A tryptophan, set in a helix near two tyrosines, marks the binding site on this target, a DUF7660 domain-containing protein. Methionine, alanine and valine add to the nonpolar surface, and several acidic residues lie nearby.

Target sequence: MLDEFFPISSKDDLVKLISALAKDFKENPDEWENKDLSSYLEAVASWIEDMDGYYENTNQPIPKDTNWKVFADILMAAKVYE

Starting nanobody (VHH): EVQLVESGGGLVQPGGSLRLSCAASGFLFQFLTMSWVRQAPGKGLEWIGRIDLYVKTYYNPSLKSLVTISRDNSKNTLYLQMNSLRAEDTATYYCARGYYKRPNELDIWGQGTTVTVSS

Folding the sequences together gives this model.
Amino acid sequence: MLDEFFPISSKDDLVKLISALAKDFKENPDEWENKDLSSYLEAVASWIEDMDGYYENTNQPIPKDTNWKVFADILMAAKVYE
Amino acid sequence: EVQLVESGGGLVQPGGSLRLSCAASGFLFQFLTMSWVRQAPGKGLEWIGRIDLYVKTYYNPSLKSLVTISRDNSKNTLYLQMNSLRAEDTATYYCARGYYKRPNELDIWGQGTTVTVSS
């Protein structure tokens, strides 16, 4: 379901992804490691701090600035990043 | 929905090589730790290794020289390359999903693919 939104290249793509994430949380809460707002926001922060290694090791450019794709990655990673 | 499907098993001669695939669907494969585990006939589960979202690999020390784990996030696929196969490598091979800080909590398993090493 969420993988239907790759690649993310536009504002509209991101809006659709975020809406899908909200629905996914309601329908599949057991798939979320971060089950409340506080833990999710902590995961967002931790991912942003660590994410350069992910991009480097997957042969992607390390982001210098945010963009729609990087923002989408943050939100999706925070579902399962602890 | 959430699914792992192994493939690539079969009959191989001693000394041969084989690459197994594990196709993932229904989850954000690129952000999770993936493991390979095998079970020889009549034996318990033996952990082979894992690969995390940073593409860092960890191996069972007894198998380290014989196996290589890789992932292709664009295809949602996990791989196990096995070389110099021996009769004792005959087993059912499973892929399983774990998490970066809890890599040993394997929550989703494939059905397995069988490898037989025989003349």
């Amino acid at each position: 379901m969420l993988d239907e939104f790759f690649p993310i290249s536009s504002k509209d793509d991101l809006v659709k992804l975020i809406s899908a994430l909200a629905k996914d949380f309601k329908e599949n809460p057991d798939e979320w490691e971060n089950k409340d707002l506080s833990s999710y926001l902590e995961a967002v922060a931790s991912w942003i701090e660590d994410m350069d290694g992910y991009y480097e090791n997957t042969n992607q450019p390390i982001p210098k600035d945010t963009n729609w794709k990087v923002f989408a990655d943050i939100l999706m990673a925070a579902k399962v990043y602890e | 929905e959430v699914q792992l499907v192994e493939s690539g098993g079969g009959l191989v001669q001693p000394g041969g090589s084989l690459r197994l695939s594990c196709a993932a669907s229904g989850f954000l494969f690129q952000f999770l730790t993936m493991s390979w585990v095998r079970q020889a006939p009549g034996k318990g589960l033996e952990w082979i290794g894992r690969i995390d979202l940073y593409v860092k690999t960890y191996y069972n020390p007894s198998l380290k020289s014989l196996v290589t784990i890789s992932r292709d996030n664009s295809k949602n696929t996990l791989y196990l390359q096995m070389n110099s196969l021996r009769a004792e490598d005959t087993a059912t091979y499973y892929c399983a999903r774990g998490y970066y800080k809890r890599p040993n909590e394997l929550d989703i398993w494939g059905q397995g693919t069988t490898v037989t090493v025989s003349s």

All structures and outcomes here are computed predictions about the interface, not measurements. Numbering runs sequentially along each chain rather than by an antibody scheme. Every edit is made to the binder, starting from the best design so far, the incumbent.

## Trial 1

Q: Val55 rests against target Asn57, and Tyr99 against target Glu33 and Val80. Does the V55G, Y99R variant gain or lose affinity?

A: It loses much of its predicted affinity and cannot be placed reliably. Both edits remove nonpolar surface that probably helps seat the loops.

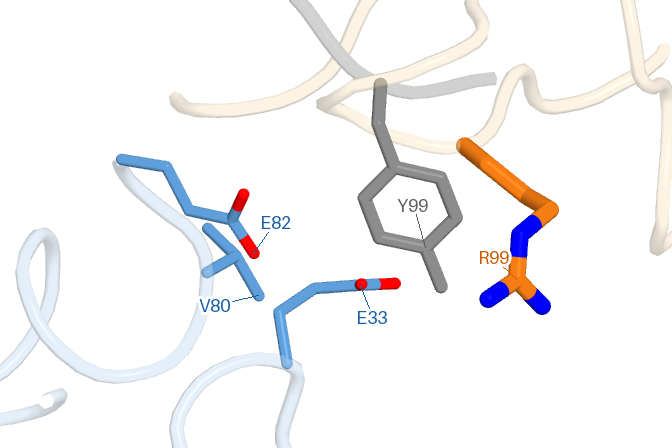
Y99R beside Glu33, Val80 and Glu82, with the old side chain gray, the new one orange and target residues blue. Throughout, dashed lines are the polar contacts of just the one model drawn; only those that persist from model to model count as bonds in the text.

## Trial 2

Q: Phe31 in CDR1 sits among target Trp47, Tyr54, Asp73, Met76 and Ala77, while Val55 meets target Asn57. Do F31M and V55T cost affinity?

A: Yes, predicted affinity falls sharply, and no clear binding mode emerges. Flexible methionine may fill this hollow less well than a ring, though threonine could share the blame.

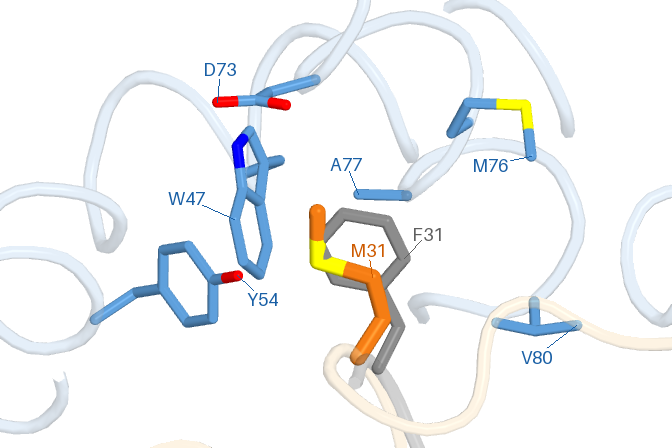
F31M among target Trp47, Tyr54, Met76 and Ala77.

## Trial 3

Q: In CDR3, Arg97 and Arg102 form salt bridges with target Glu31 and Glu33, respectively. Would R97N and R102H strengthen the grip?

A: No, the modelled grip is far weaker, and the binder's position is uncertain. Losing positive charge opposite the glutamates is a plausible cause.

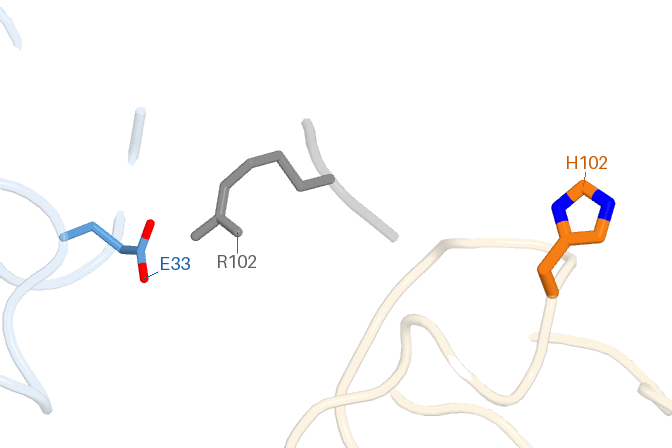
R102H near target Glu33, overlaid on the incumbent's pose.

## Trial 4

Q: Leu28 touches target Leu2 and Met76, and Arg102 pairs with target Glu33. What is the outcome of L28I with R102L?

A: A large predicted reduction in binding, with no dependable contacts to inspect. Leucine cannot keep the salt bridge, and isoleucine's branch near the backbone may fit poorly at position 28.

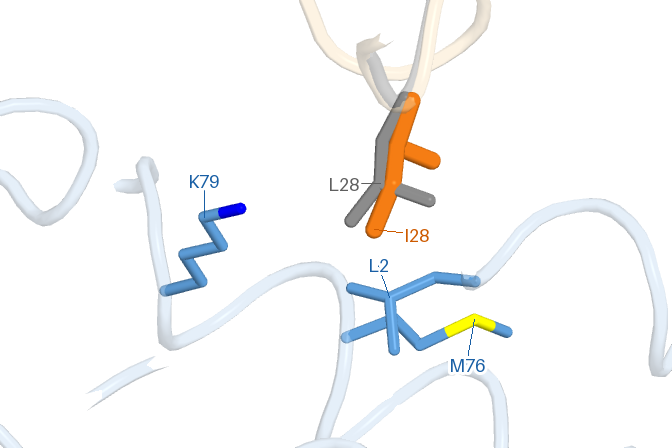
L28I near target Leu2, Met76 and Lys79, overlaid on the incumbent's pose.

## Trial 5

Q: Binder Tyr54 lies against target Gly53 and Tyr54 and hydrogen-bonds to target Tyr81 and, through its backbone, Asn57. Arg97 pairs with target Glu31. Does the Y54W, R97I variant hold on as well?

A: No, it is predicted to hold on far less well, and its placement is unresolved. Tryptophan's bulk or the missing charge could be responsible.

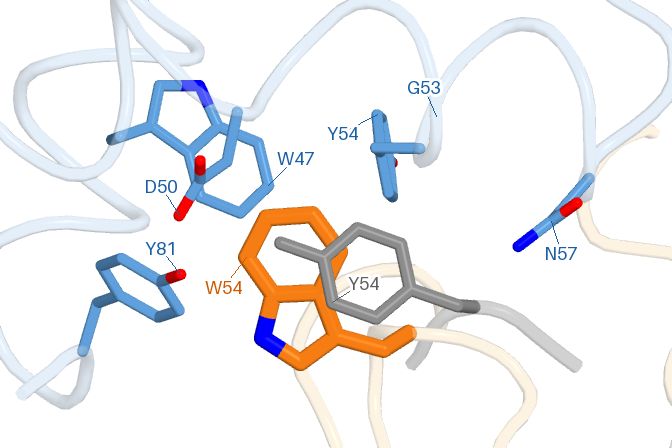
Y54W among target Trp47, Tyr54, Asn57 and Tyr81.

## Trial 6

Q: Tyr100 leans on target Tyr81, while Lys101 touches and hydrogen-bonds to target Glu82. Could Y100N and K101Q boost binding?

A: No, they are expected to reduce it. The complex is too uncertain to show why, but polar asparagine may cover the target's ring poorly.

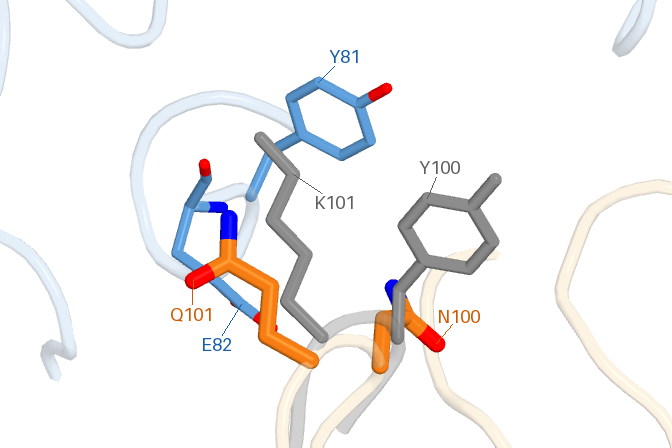
Y100N and K101Q near target Tyr81 and Glu82, overlaid on the incumbent's pose.

## Trial 7

Q: Leu32 contacts target Val80, and Asn104 has no lasting target partner. Is affinity gained or lost with L32Y and N104G?

A: Much of the computed affinity is lost, along with any settled pose. Tyrosine's hydroxyl may be unwelcome beside valine, or glycine may loosen CDR3.

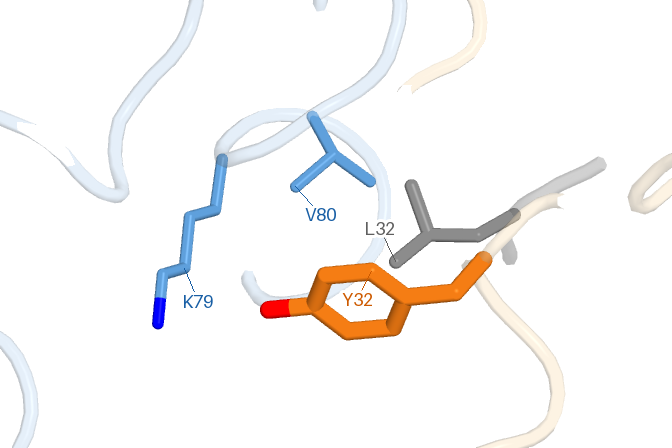
L32Y beside target Lys79 and Val80.

## Trial 8

Q: Leu53 in CDR2 nestles against target Trp47 and Tyr81, and Arg102 bridges to target Glu33. Does the L53I, R102Y variant lose affinity?

A: Yes, the predicted loss is large, and the binder finds no convincing position. Altered branching may spoil the fit against the rings, while tyrosine cannot replace arginine's charge.

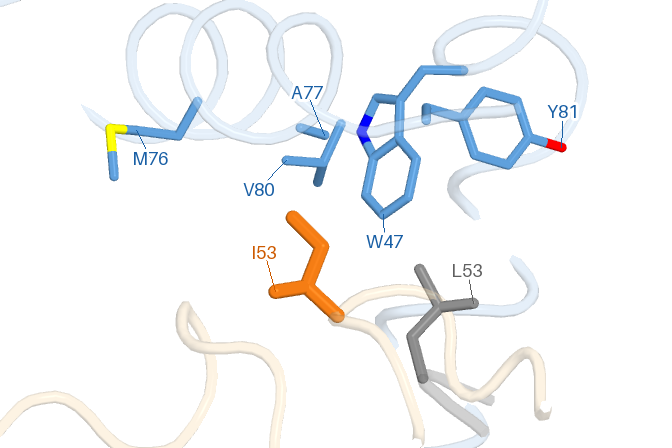
L53I near target Trp47, Val80 and Tyr81.

## Trial 9

Q: Leu53 meets target Trp47 and Tyr81, Arg97 pairs with target Glu31, and Tyr99 touches target Glu33 and Val80. Would L53V, R97Y and Y99F tighten the grip?

A: No, the predicted grip weakens greatly, leaving the new contacts unknown. A shorter side chain, a lost charge and a lost hydroxyl could each contribute.

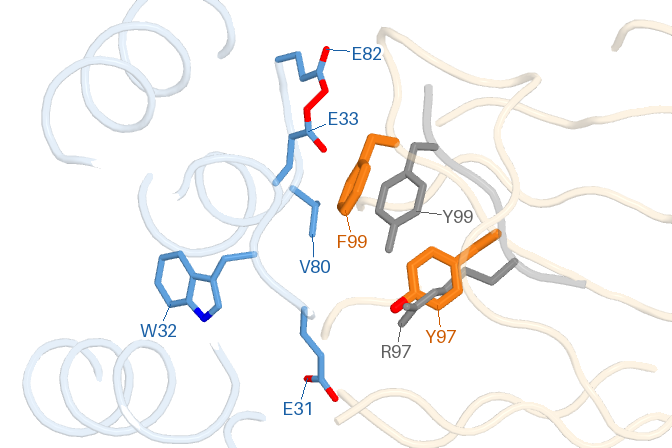
R97Y and Y99F near target Glu31, Glu33 and Val80.

## Trial 10

Q: Binder Tyr54 touches target Gly53, Tyr54 and Asn57 and hydrogen-bonds to target Tyr81. Lys101 hydrogen-bonds to target Glu82, and Gly98 makes no steady contact. What comes of Y54F, G98S and K101H?

A: Predicted binding improves, and all three edits enter the incumbent. Phe54 trades the hydrogen bond to Tyr81 for packing, adds target Asp50 and keeps its other contacts. His101 lies against Tyr81 and Glu82, while Ser98 gains no partner. Better coverage of Tyr81 may explain the gain, but no edit is isolated.

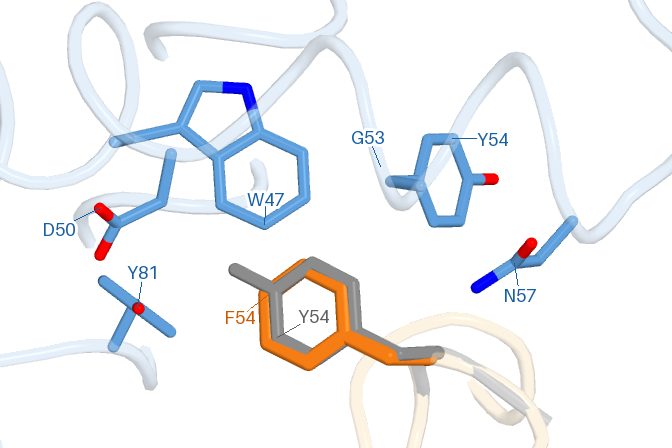
Y54F among target Asp50, Gly53, Tyr54, Asn57 and Tyr81.

## Trial 11

Q: Leu28 meets target Leu2 and Met76, Gln30 grazes target Phe6 and Tyr54, and Val55 touches target Asn57. With L28V, Q30Y and V55L, does the binder still hold on as well?

A: No, its modelled hold is much poorer, with no trustworthy arrangement. Valine may fall short of its partners, or the larger replacements may crowd the interface.

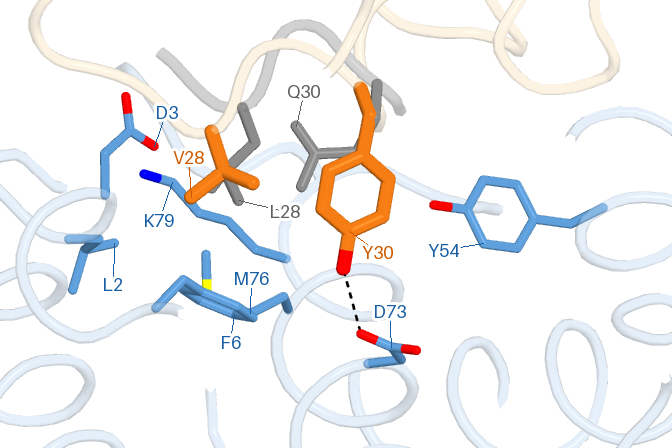
L28V and Q30Y near target Leu2, Phe6, Tyr54 and Met76.

## Trial 12

Q: Phe54 contacts target Asp50, Gly53, Tyr54, Asn57 and Tyr81, and His101 contacts target Tyr81 and Glu82. Could the reversions F54Y and H101K boost binding?

A: No, predicted binding drops. Binder Tyr54 regains its hydrogen bond to Tyr81 but leaves Asp50, and Lys101 bonds to the Glu82 backbone. Neither packs against Tyr81. Since Ser98 stays, at least one reverted position matters, and packing on Tyr81 seems worth more than these hydrogen bonds.

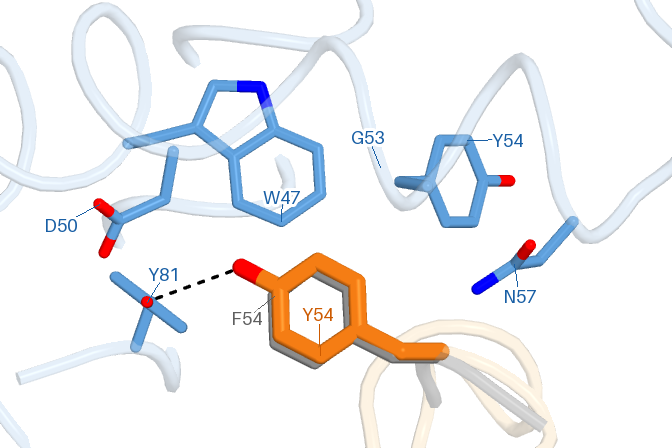
F54Y among target Asp50, Gly53, Tyr54, Asn57 and Tyr81.

## Trial 13

Q: Phe31 fits among target Trp47, Tyr54, Met76 and Ala77, with Leu32 on target Val80. Do F31W and L32G raise or lower affinity?

A: They lower predicted affinity steeply, and the binding geometry is undefined. Tryptophan may overfill the hollow, while glycine offers Val80 no side chain.

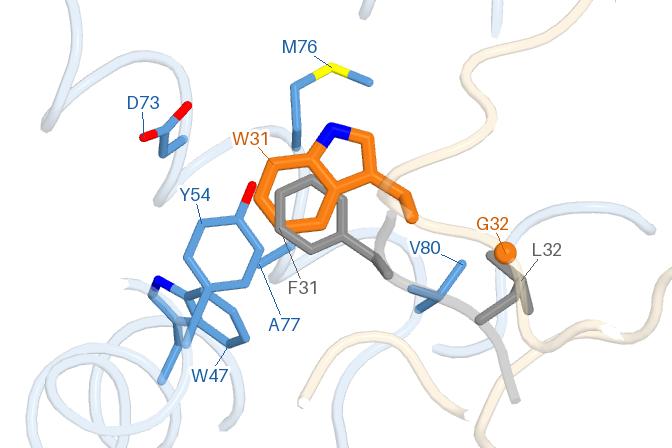
F31W and L32G near target Trp47, Met76, Ala77 and Val80.

## Trial 14

Q: Leu32 rests on target Val80, and Tyr100 on target Tyr81. Does the L32F, Y100P variant lose affinity?

A: No, it gains predicted affinity and becomes the incumbent. Phe32 keeps the Val80 contact, and Pro100 touches both Val80 and Tyr81. Fuller burial of the valine or a stiffer CDR3 could account for the gain.

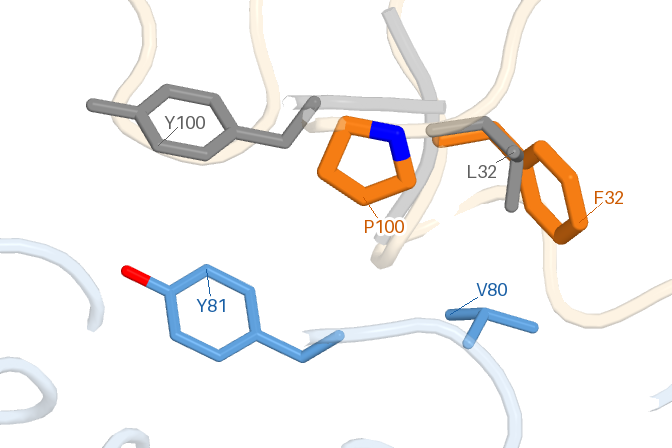
L32F and Y100P beside target Val80 and Tyr81.

## Trial 15

Q: Leu28 touches target Leu2 and Met76, and Pro100 spans target Val80 and Tyr81. Would L28F and P100A strengthen the grip?

A: No, the computed grip is far weaker, and the pose is doubtful. Phenylalanine may be too bulky here, and alanine gives up proline's rigidity and some nonpolar surface.

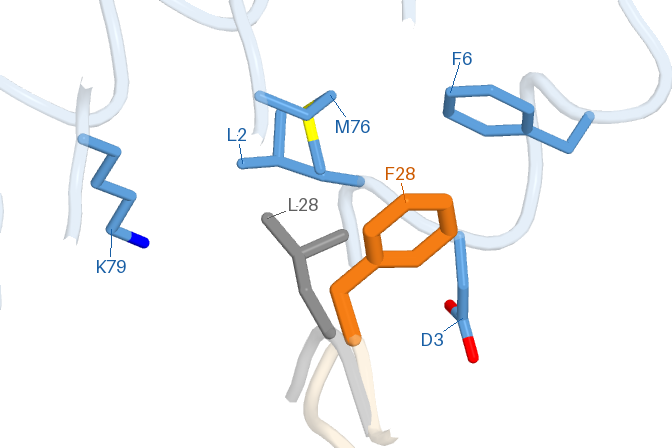
L28F near target Leu2, Phe6 and Met76.

## Trial 16

Q: Phe27 only brushes target Asp3, while Leu53 sits against target Trp47 and Tyr81. How does binding fare with F27K and L53M?

A: A large reduction is predicted, without a credible complex. Methionine may match the rings less snugly, or Phe27 may be needed to support CDR1's shape.

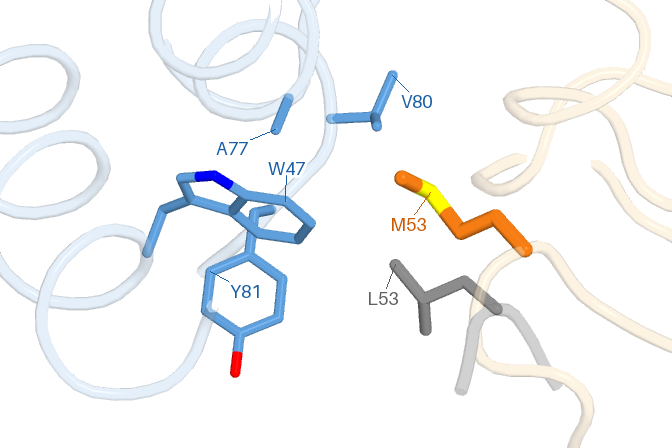
L53M near target Trp47, Ala77, Val80 and Tyr81.

## Trial 17

Q: Gly26 skims target Met1, and Phe31 contacts target Trp47, Tyr54, Met76 and Ala77. Does the G26N, F31V variant hold on as well as the incumbent?

A: No, it is predicted to hold on less well. Val31 reaches Met76, Ala77 and Val80 on the target but neither aromatic ring. Asn26 gains a backbone hydrogen bond to target Asp3, and Gln30 and Ser74 pick up target Met76 and Phe6. Val55 slides from target Asn57 to Thr58, while Phe54 and Pro100 lose target Gly53 and Tyr81, respectively. This suggests that the binder shifts without its anchoring ring.

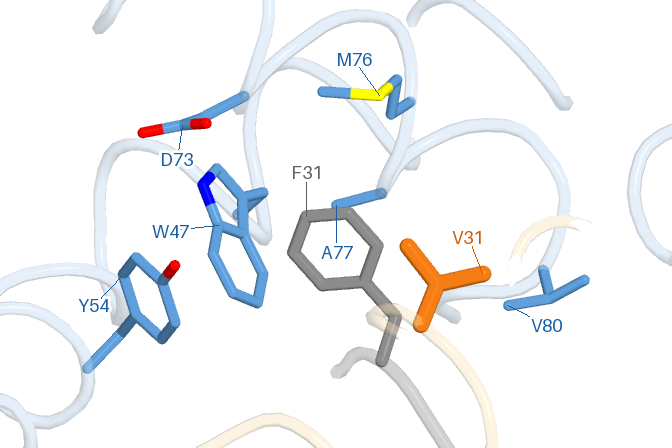
F31V among target Trp47, Tyr54, Met76, Ala77 and Val80.

## Trial 18

Q: Tyr58 has no stable target contact. His101 lies against target Tyr81 and Glu82, and in this incumbent also bonds to the latter's backbone. Could Y58D and H101N boost binding?

A: Yes, predicted binding rises, and both edits are kept. Asn101 touches and hydrogen-bonds to Glu82, while Gln30 and Tyr99 gain packing against target Tyr54 and Glu31. The compact amide may suit Glu82. Asp58 still has no partner, so contacts explain no role for it.

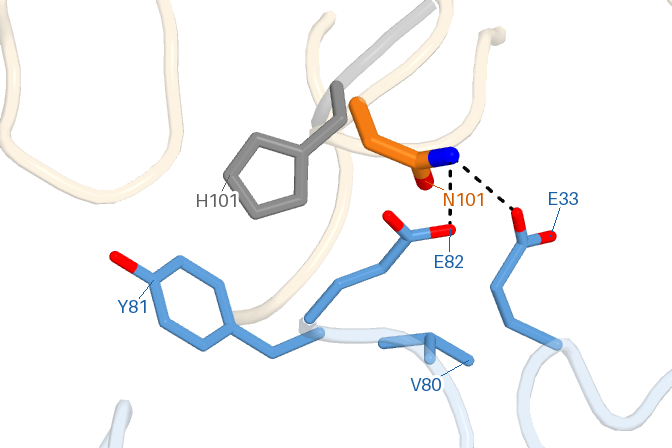
H101N near target Tyr81 and Glu82.

## Trial 19

Q: Phe32 covers target Val80, and Leu53 meets target Trp47 and Tyr81. Tyr99 touches target Glu31 and Val80 and bonds to the Glu31 backbone. Do F32L, L53I and Y99K gain or lose affinity?

A: They lose a great deal of predicted affinity, and no firm pose remains. Removing both rings around Val80 may be costly, as may reshaping position 53.

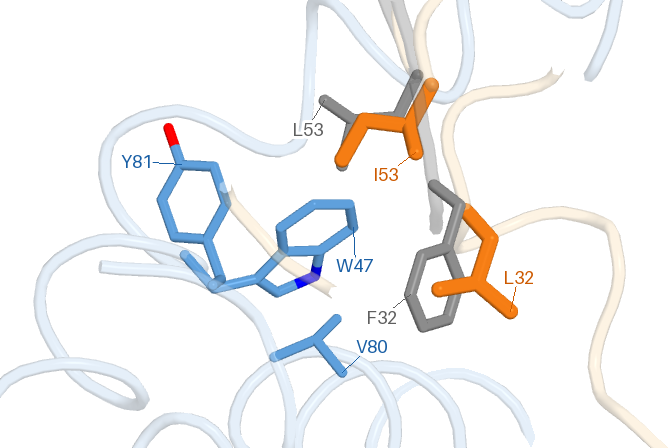
F32L and L53I near target Trp47, Val80 and Tyr81.

## The overall best

The trial 18 design is predicted to bind far better than the start, with moderate confidence in its interface. It carries L32F, Y54F, Y58D, G98S, Y100P and K101N.

Final sequence: EVQLVESGGGLVQPGGSLRLSCAASGFLFQFFTMSWVRQAPGKGLEWIGRIDLFVKTDYNPSLKSLVTISRDNSKNTLYLQMNSLRAEDTATYYCARSYPNRPNELDIWGQGTTVTVSS

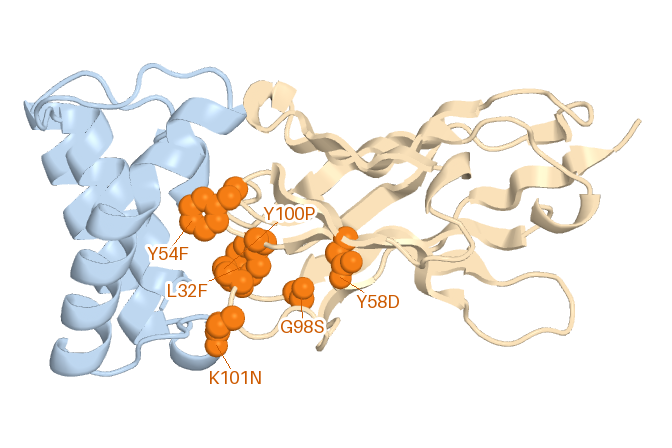
The final complex, with the target pale blue, the binder pale orange and side chains that differ from the start as orange spheres.

## What this target wants

The predictions favor close nonpolar packing around target Trp47, Val80 and Tyr81. On the binder, that means phenylalanine at 31, 32 and 54, leucine at 53 and proline at 100. Leu28 extends the contact to target Leu2 and Met76, and Val55 to target Asn57.

At the acidic edge, they favor hydrogen-bond donors and positive charge: Tyr99, Asn101 and Arg102 facing target Glu31, Glu82 and Glu33, respectively. Arg97 is also worth keeping, since every variant replacing it fares worse, although its salt bridge is absent from the final interface.

Because edits always come in groups, lessons about single positions remain inferences. With that caution, the predictions argue against resizing or rebranching residues 28, 31, 53 and 55, removing the CDR3 arginines, or giving up packing on target Tyr81 at position 54 for a hydrogen bond.